The target is a bacterial response regulator receiver domain-containing protein.

Target sequence: MKDQIQPLQILLLEDDDADVKAVQRTFKKAKIANPIIRAVDGVEGLEILRGTNGREKLNMPYLVLVDLNMPRMGGIDFIRELRADEELKKTIVFILTTSKSQEDKAKAYDLNVAGYIVKEVAGQDFLRLVELVDAYWRIVELPD

Starting minibinder: DEYADKKKLEKIFKEFEKRLDKIREKKKKPTVDNKQEILNEIIELATEAINEARKTKDPKERKRFKNLMEQVFELFAQ

The two are predicted to dock like this:
């Protein structure tokens, strides 16, 4: 029997290496040590979540950070695919934005996401949600 | 007193269920600014439910909290 509770994993969909480093710096400043798994676009993100195209399937617990602007499959189309998939439709998603990205927020208004994170600053809502999802999974793993 | 503890716990469950229902109703009637309010309310309810679940020793009551928390966490994807 495996006794170790798995930490909450963060699937980061971001095609720009500089922005990945910005998110990593933001997490380090906020003392978020959760493992980050990077995908370069929505296609790779879905392959990881589904365990297809030779990828090892990412198992719960995880949440997703997604940039809207990526090649092949952008964040909006990715989120729509998630919500149409019976196994993935309850995935908790945050949209990555810049501090100036009001148009992206408007586009994503109807996409059933938990919220937004600015690449340079982790918001209090995101920090609390990471802690809440971790705590929830620890309770789920308790014996009945 | 065991009777008083069970009555207090049932009151807590009823309050959490009422708050969950209020959040669901807000999600049916979107307003210009209510999305952030809804997120904050979900976070607060989830926080309080987790805290009560940690205090609970009875397996039946713990399972009841697990079911409530599942419903609360689904709201993040709706």
């Amino acid at each position: 029997m495996k006794d170790q509770i798995q930490p909450l994993q963060i699937l980061l969909l971001e095609d720009d290496d500089a922005d990945v480093k910005a998110v990593q710096r933001t997490f380090k400043k906020a003392k978020i040590a959760n493992p980050i798994i990077r995908a370069v676009d929505g296609v790779e993100g879905l392959e990881i979540l589904r365990g297809t195209n030779g990828r090892e399937k990412l198992n719960m617990p995880y949440l997703v950070l997604v940039d809207l602007n990526m090649p092949r499959m952008g964040g909006i189309d990715f989120i729509r695919e998630l919500r149409a998939d019976e196994e993935l439709k309850k995935t908790i998603v945050f949209i990555l934005t810049t501090s100036k990205s009001q148009e992206d927020k408007a586009k994503a208004y109807d996409l059933n996401v938990a919220g937004y994170i600015v690449k340079e600053v982790a918001g209090q809502d995101f920090l609390r949600l990471v802690e809440l999802v971790d705590a929830y999974w620890r309770i789920v793993e308790l014996p009945d | 007193d065991e009777y008083a503890d069970k009555k207090k716990l049932e009151k807590i469950f009823k309050e959490f269920e009422k708050r969950l229902d209020k959040i669901r109703e807000k999600k049916k009637k979107p307003t210009v600014d209510n999305k952030q309010e809804i997120l904050n309310e979900i976070i607060e309810l989830a926080t309080e439910a987790i805290n009560e679940a940690r205090k609970t020793k009875d397996p039946k009551e713990r399972k009841r909290f697990k079911n409530l928390m599942e419903q609360v966490f689904e709201l993040f994807a709706q």

Every structure and effect here comes from comparing computer predictions of the interface, with nothing measured.

Q: In the first trial, how does p.Glu74Val, in binder helix 3, compare with the starting design?

A: Predicted affinity falls sharply. Glu74 rests against target Lys90 and forms a salt bridge with it; with valine, no reliable binding arrangement emerges. A branched, nonpolar side chain probably suits this polar spot poorly. The starting design remains the running best.

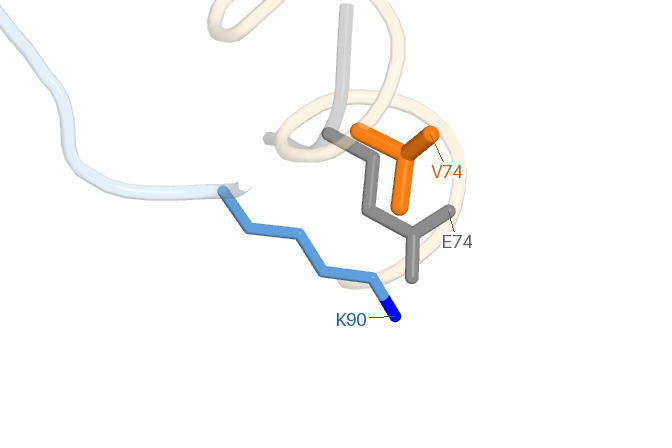
Binder p.Glu74Val overlaid on the earlier pose, with the old side chain gray, the new one orange and target Lys90 blue. Here and below, any dashes link polar atoms that lie close in one sampled model; the description keeps to bonds found in a majority of the models.

Q: What does p.Leu39Phe do in binder helix 2?

A: Predicted affinity rises, and the mutation is carried forward. Both side chains lie against target Asp125, but the surrounding contacts shift. Binder Asn40 gains a hydrogen bond to target Arg128, and binder Ile43 trades target Asp125 for Leu129. Binder Lys35 stops packing against target Tyr109, and binder Glu44 loses its salt bridge to Arg128. The larger ring may seat the helix more favorably.

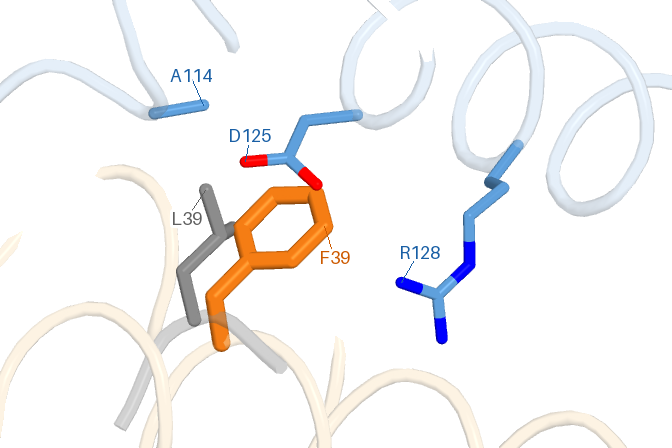
Binder p.Leu39Phe with target Ala114, Asp125 and Arg128.

Q: With Phe39 in place, what follows from p.Thr47Glu in helix 2?

A: Predicted affinity holds level, so the running best stands. Thr47 only grazes target Leu132, whereas glutamate lies against it and forms a salt bridge with target Arg128. The cost of stripping water from the charges may cancel the benefit.

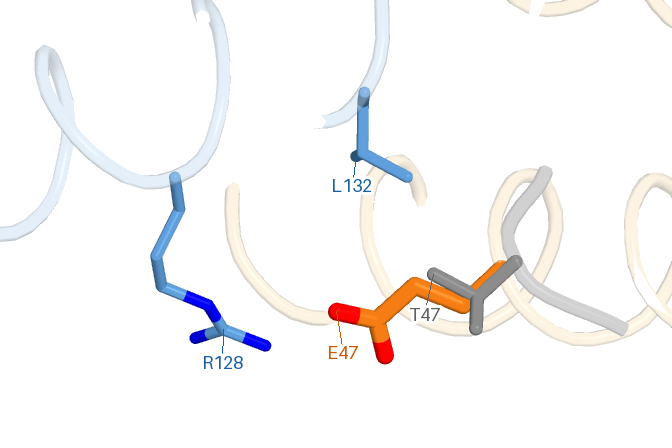
Binder p.Thr47Glu with target Arg128 and Leu132.

Q: How does p.Glu44Asp, one turn away, fare?

A: Predicted affinity hardly moves, and Glu44 stays. In the running best it has no consistent target partner, and the shorter aspartate merely brushes target Arg128. Binder Lys66 picks up contact with target Ile139, without evident benefit.

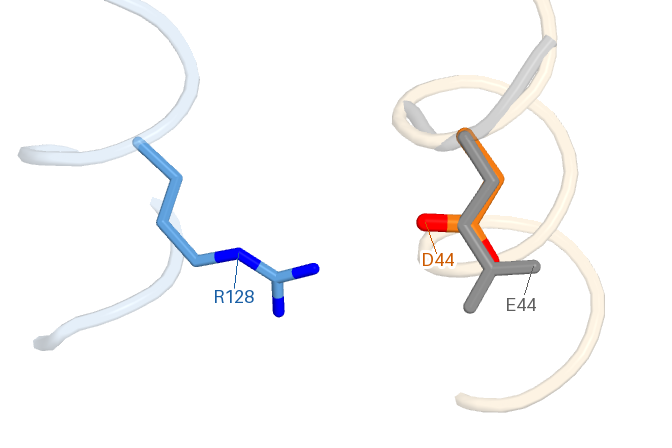
Binder p.Glu44Asp with target Arg128.

Q: What happens when p.Phe73Tyr adds a hydroxyl in helix 3?

A: Predicted affinity falls steeply, and the mutation is dropped. Phe73 nestles among target Ile92, Leu132, Val133 and Tyr136; tyrosine keeps these contacts except Leu132. The loss comes despite gains elsewhere, including a hydrogen bond from binder Lys66 to the backbone of target Leu142. The hydroxyl probably crowds this hydrophobic site or is buried without a partner.

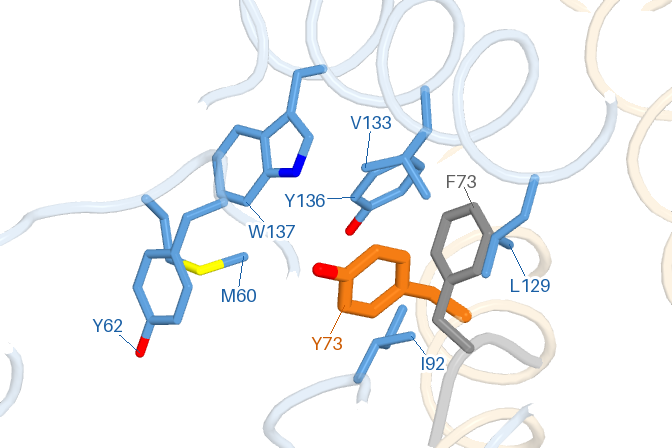
Binder p.Phe73Tyr with target residues including Ile92, Val133 and Tyr136.

Q: And p.Phe73Ile at the same position?

A: Predicted affinity is about unchanged, and Phe73 remains. Of the ring's target partners, isoleucine keeps only Tyr136. Among other shifts, binder Phe76 gains target Leu132 while binder Ile50 loses it. A smaller nonpolar residue seems acceptable, perhaps because its neighbors adjust.

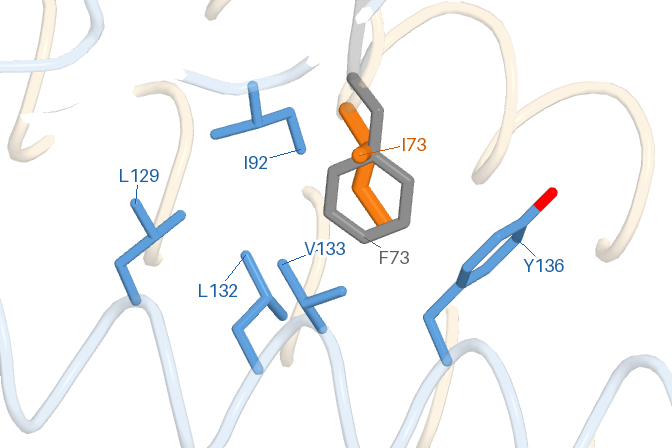
Binder p.Phe73Ile with target Ile92, Leu129, Leu132, Val133 and Tyr136.

Q: What is the effect of p.Phe76Trp, near the end of helix 3?

A: There is a large fall in predicted affinity, so Phe76 is kept. It sits against target Ile92, Ala114 and Leu129, and its backbone hydrogen-bonds to that of Ala114. The tryptophan variant has no dependable modelled placement, suggesting that the double ring is too big for this pocket.

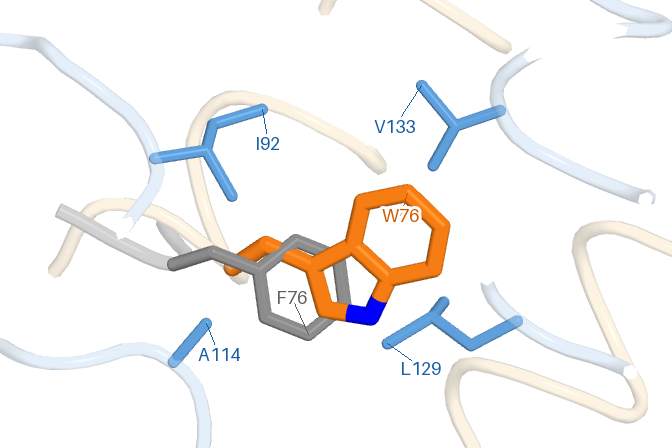
Binder p.Phe76Trp with target Ile92, Ala114, Leu129 and Val133.

Q: How does the binder respond to p.Ile50Ala in helix 2?

A: Its predicted affinity falls a long way, and Ile50 stays. Isoleucine covers target Leu132, Ala135, Tyr136 and Ile139, while alanine scarcely reaches Ile139. A lone methyl group presumably leaves too much of this hydrophobic patch uncovered.

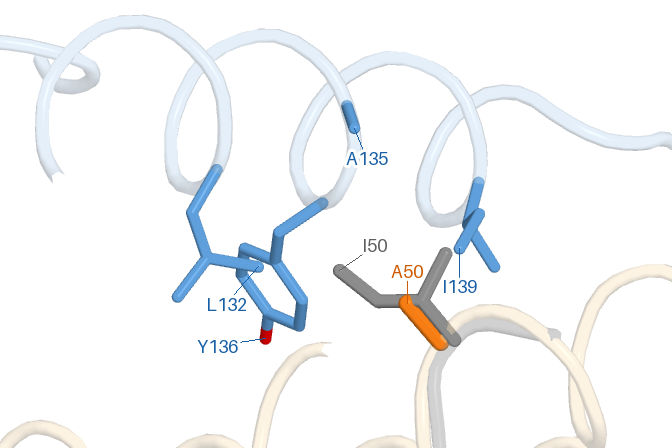
Binder p.Ile50Ala with target Leu132, Ala135, Tyr136 and Ile139.

Q: What about p.Lys35Ala, early in the same helix?

A: Predicted affinity stays much the same, as does the running best. Lys35 makes only glancing contact with target Asp110, and alanine has no regular partner. The lysine appears to contribute little.

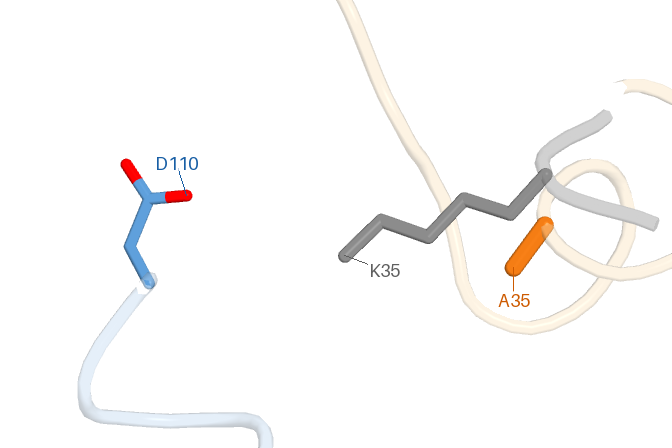
Binder p.Lys35Ala with target Asp110.

Q: What does a trial of p.Phe73Leu show?

A: Predicted affinity is essentially steady, and the mutation is not adopted. Leucine retains target Leu132 and Tyr136 but gives up Ile92 and Val133, while binder Lys66 gains packing and a hydrogen bond to the backbone at target Ile139. Together with the isoleucine and tyrosine trials, this suggests that a nonpolar side chain matters more here than an aromatic one.

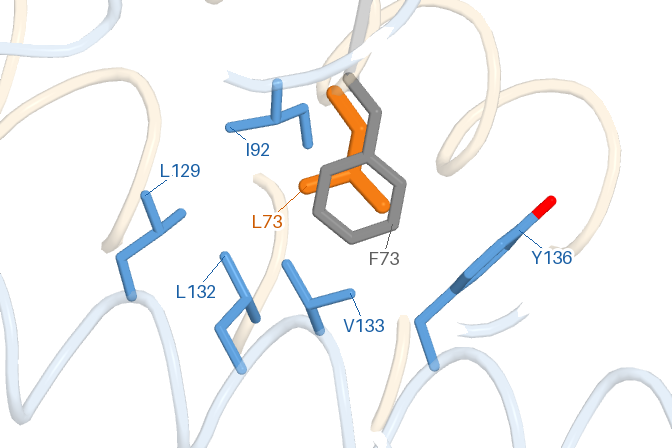
Binder p.Phe73Leu with target Ile92, Leu129, Leu132, Val133 and Tyr136.

Q: Where does p.Gln36Ile, in helix 2, leave the design?

A: Predicted affinity falls, so Gln36 is retained. Its amide hydrogen-bonds to target Asp125. Isoleucine has no side-chain donor and makes no lasting target contact, which likely explains the decline.

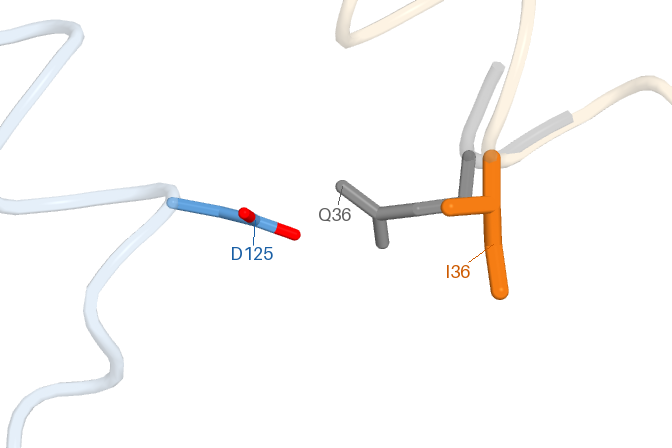
Binder p.Gln36Ile with target Asp125.

Q: What comes of p.Ala77Gln at the end of helix 3?

A: Predicted affinity falls, and the mutation is set aside. Ala77 lies against target Lys90. Glutamine keeps that contact and hydrogen-bonds to the Lys90 backbone, while its own backbone bonds to target Asn112. However, binder Phe76 loses its backbone bond to target Ala114, binder Glu74 stops packing against Lys90, and binder Ala53 leaves target Ile139. The extra bulk may nudge the helix out of place.

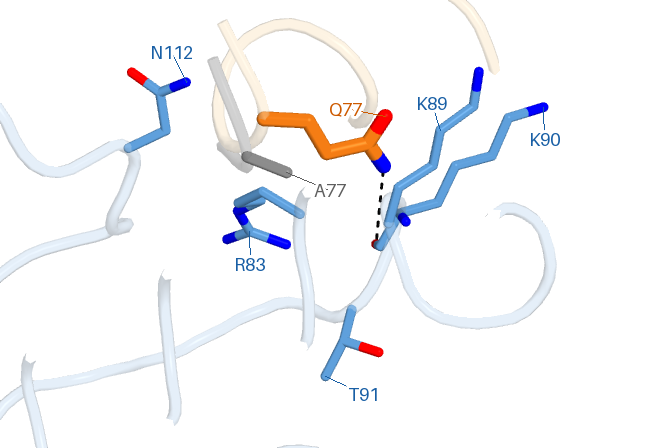
Binder p.Ala77Gln with target residues including Lys90 and Asn112.

Q: Does p.Glu74Asp alter the prediction?

A: Predicted affinity shows no real change, and Glu74 stays. Aspartate preserves both the packing and the salt bridge with target Lys90, whose long, flexible side chain can probably accommodate a shorter acid.

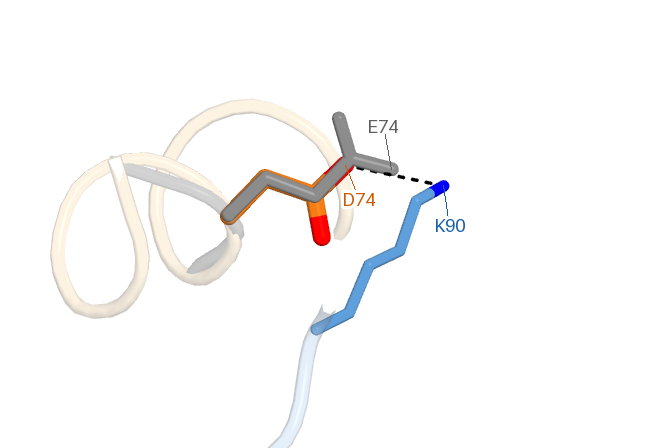
Binder p.Glu74Asp with target Lys90.

Q: How does p.Phe76Tyr compare with the running best?

A: Predicted affinity falls heavily, and the mutation is discarded. Where phenylalanine fits against target Ile92, Ala114 and Leu129, tyrosine yields no trustworthy complex. Alongside the tryptophan result, this points to a snug pocket with little tolerance for added size or polarity.

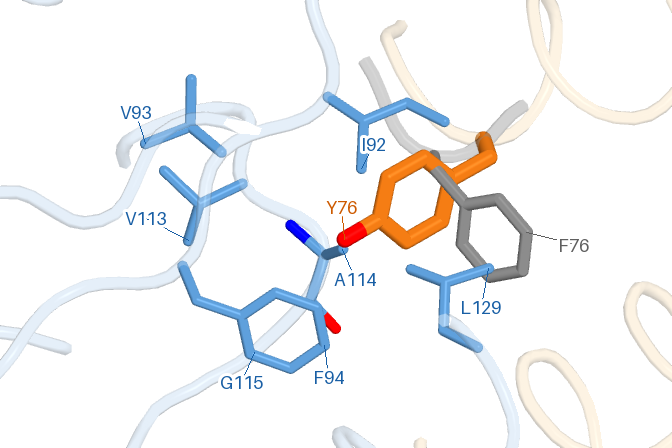
Binder p.Phe76Tyr overlaid on the earlier pose, with target residues including Ile92, Ala114 and Leu129.

Q: What does p.Ala77Leu do?

A: It brings a steep fall in predicted affinity, so Ala77 remains. Leucine still meets target Lys90, but binder Glu74 no longer packs there, and binder Phe76 loses both target Ile92 and its backbone bond to target Ala114. Both larger replacements disturb the same neighbors, which suggests that space is limited.

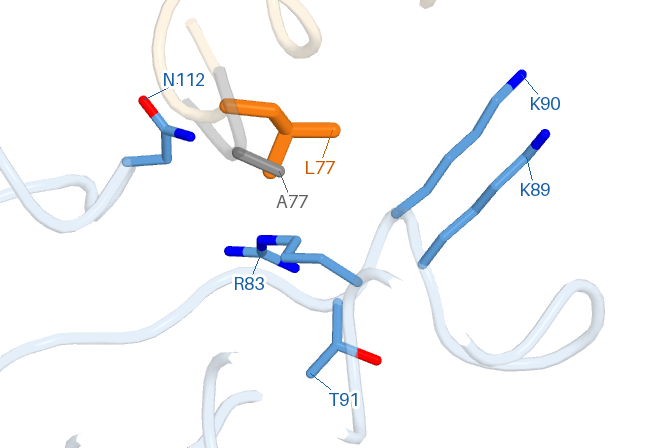
Binder p.Ala77Leu with target residues including Lys89, Lys90 and Thr91.

Q: How does p.Arg62Phe, earlier in helix 3, turn out?

A: Predicted affinity falls drastically, and Arg62 is kept. Arginine only skims target Leu142 and Pro143, yet the phenylalanine variant cannot be placed reliably. Such light contacts do not explain the result, though a positive charge may suit the target's acidic C-terminus.

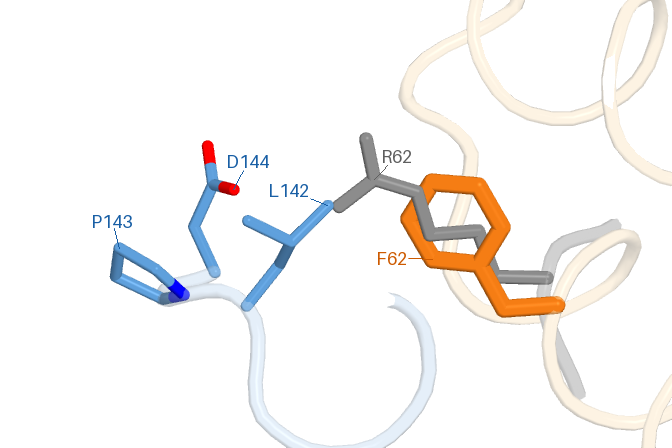
Binder p.Arg62Phe overlaid on the earlier pose, with target Leu142, Pro143 and Asp144.

Q: What happens when p.Glu74Gln removes a charge?

A: Predicted affinity is roughly the same, leaving the running best as it is. Glutamine rests against target Lys90 without the salt bridge. Since glutamate, aspartate and glutamine perform alike and valine does far worse, polarity or shape seems to matter more than charge.

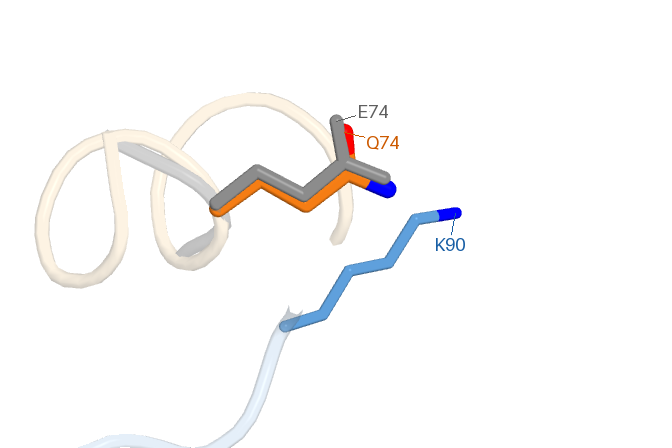
Binder p.Glu74Gln with target Lys90.

Q: What is the result of p.Met69Leu, in the middle of helix 3?

A: Predicted affinity rises, and Leu69 joins Phe39 in the running best. Both methionine and leucine lie against target Tyr136. Binder Lys66 gains contact with target Ile139 and a hydrogen bond to the backbone of target Leu142, but both have also appeared in variants that did not improve. The less flexible leucine may simply fit more neatly.

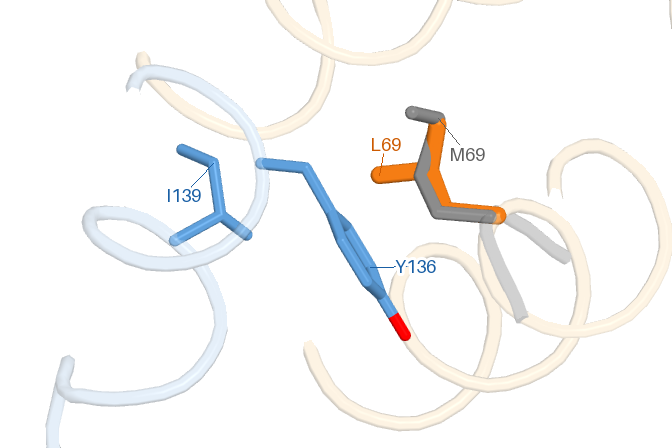
Binder p.Met69Leu with target Tyr136 and Ile139.

Q: On that background, what does p.Val32Pro do in the loop before helix 2?

A: Predicted affinity is little altered, and Val32 stays. Neither residue keeps any contact with the target, and the loop appears to tolerate proline's rigidity.

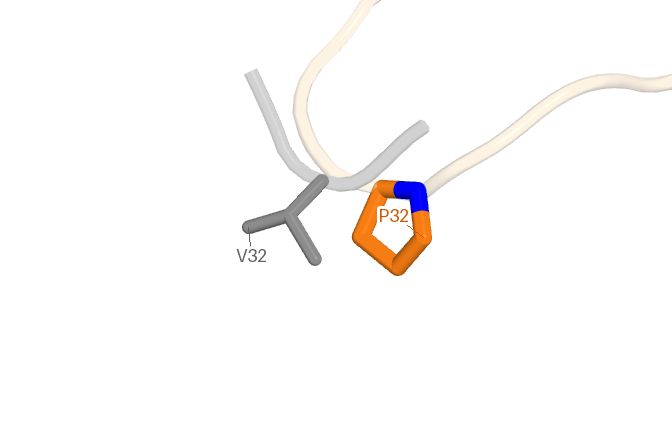
Binder p.Val32Pro, with no target residue near enough to be drawn.

The best design overall carries p.Leu39Phe and p.Met69Leu. Its interface is modelled with confidence, and its predicted affinity is far above that of the starting design.

Final minibinder: DEYADKKKLEKIFKEFEKRLDKIREKKKKPTVDNKQEIFNEIIELATEAINEARKTKDPKERKRFKNLLEQVFELFAQ

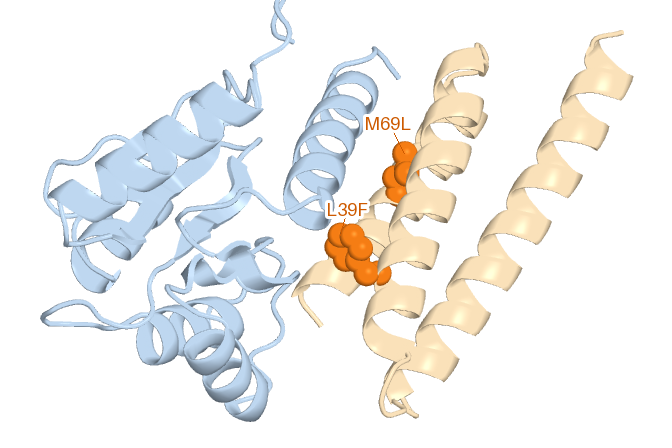
The final complex, with the target pale blue, the binder pale orange and the side chains that differ from the start as orange spheres.

Against this target, the predictions favor a hydrophobic center. Binder position 50 needs a substantial nonpolar side chain over target Leu132, Ala135, Tyr136 and Ile139. Position 73 accepts phenylalanine, leucine or isoleucine, while position 76 does best with phenylalanine against target Ile92, Ala114 and Leu129. Leucine is preferred at 69, beside target Tyr136, and phenylalanine at 39, beside target Asp125.

Around that center, they favor a hydrogen-bond donor at binder position 36 for target Asp125, arginine at 62 near the target's C-terminus, and a polar residue at 74 and a small one at 77, both facing target Lys90. The tested changes at binder positions 32, 35, 44 and 47 make little difference, even when one adds a salt bridge. The predictions argue against tyrosine at 73 or 76, tryptophan at 76, alanine at 50, extra bulk at 77, and the nonpolar replacements tried at 36, 62 and 74.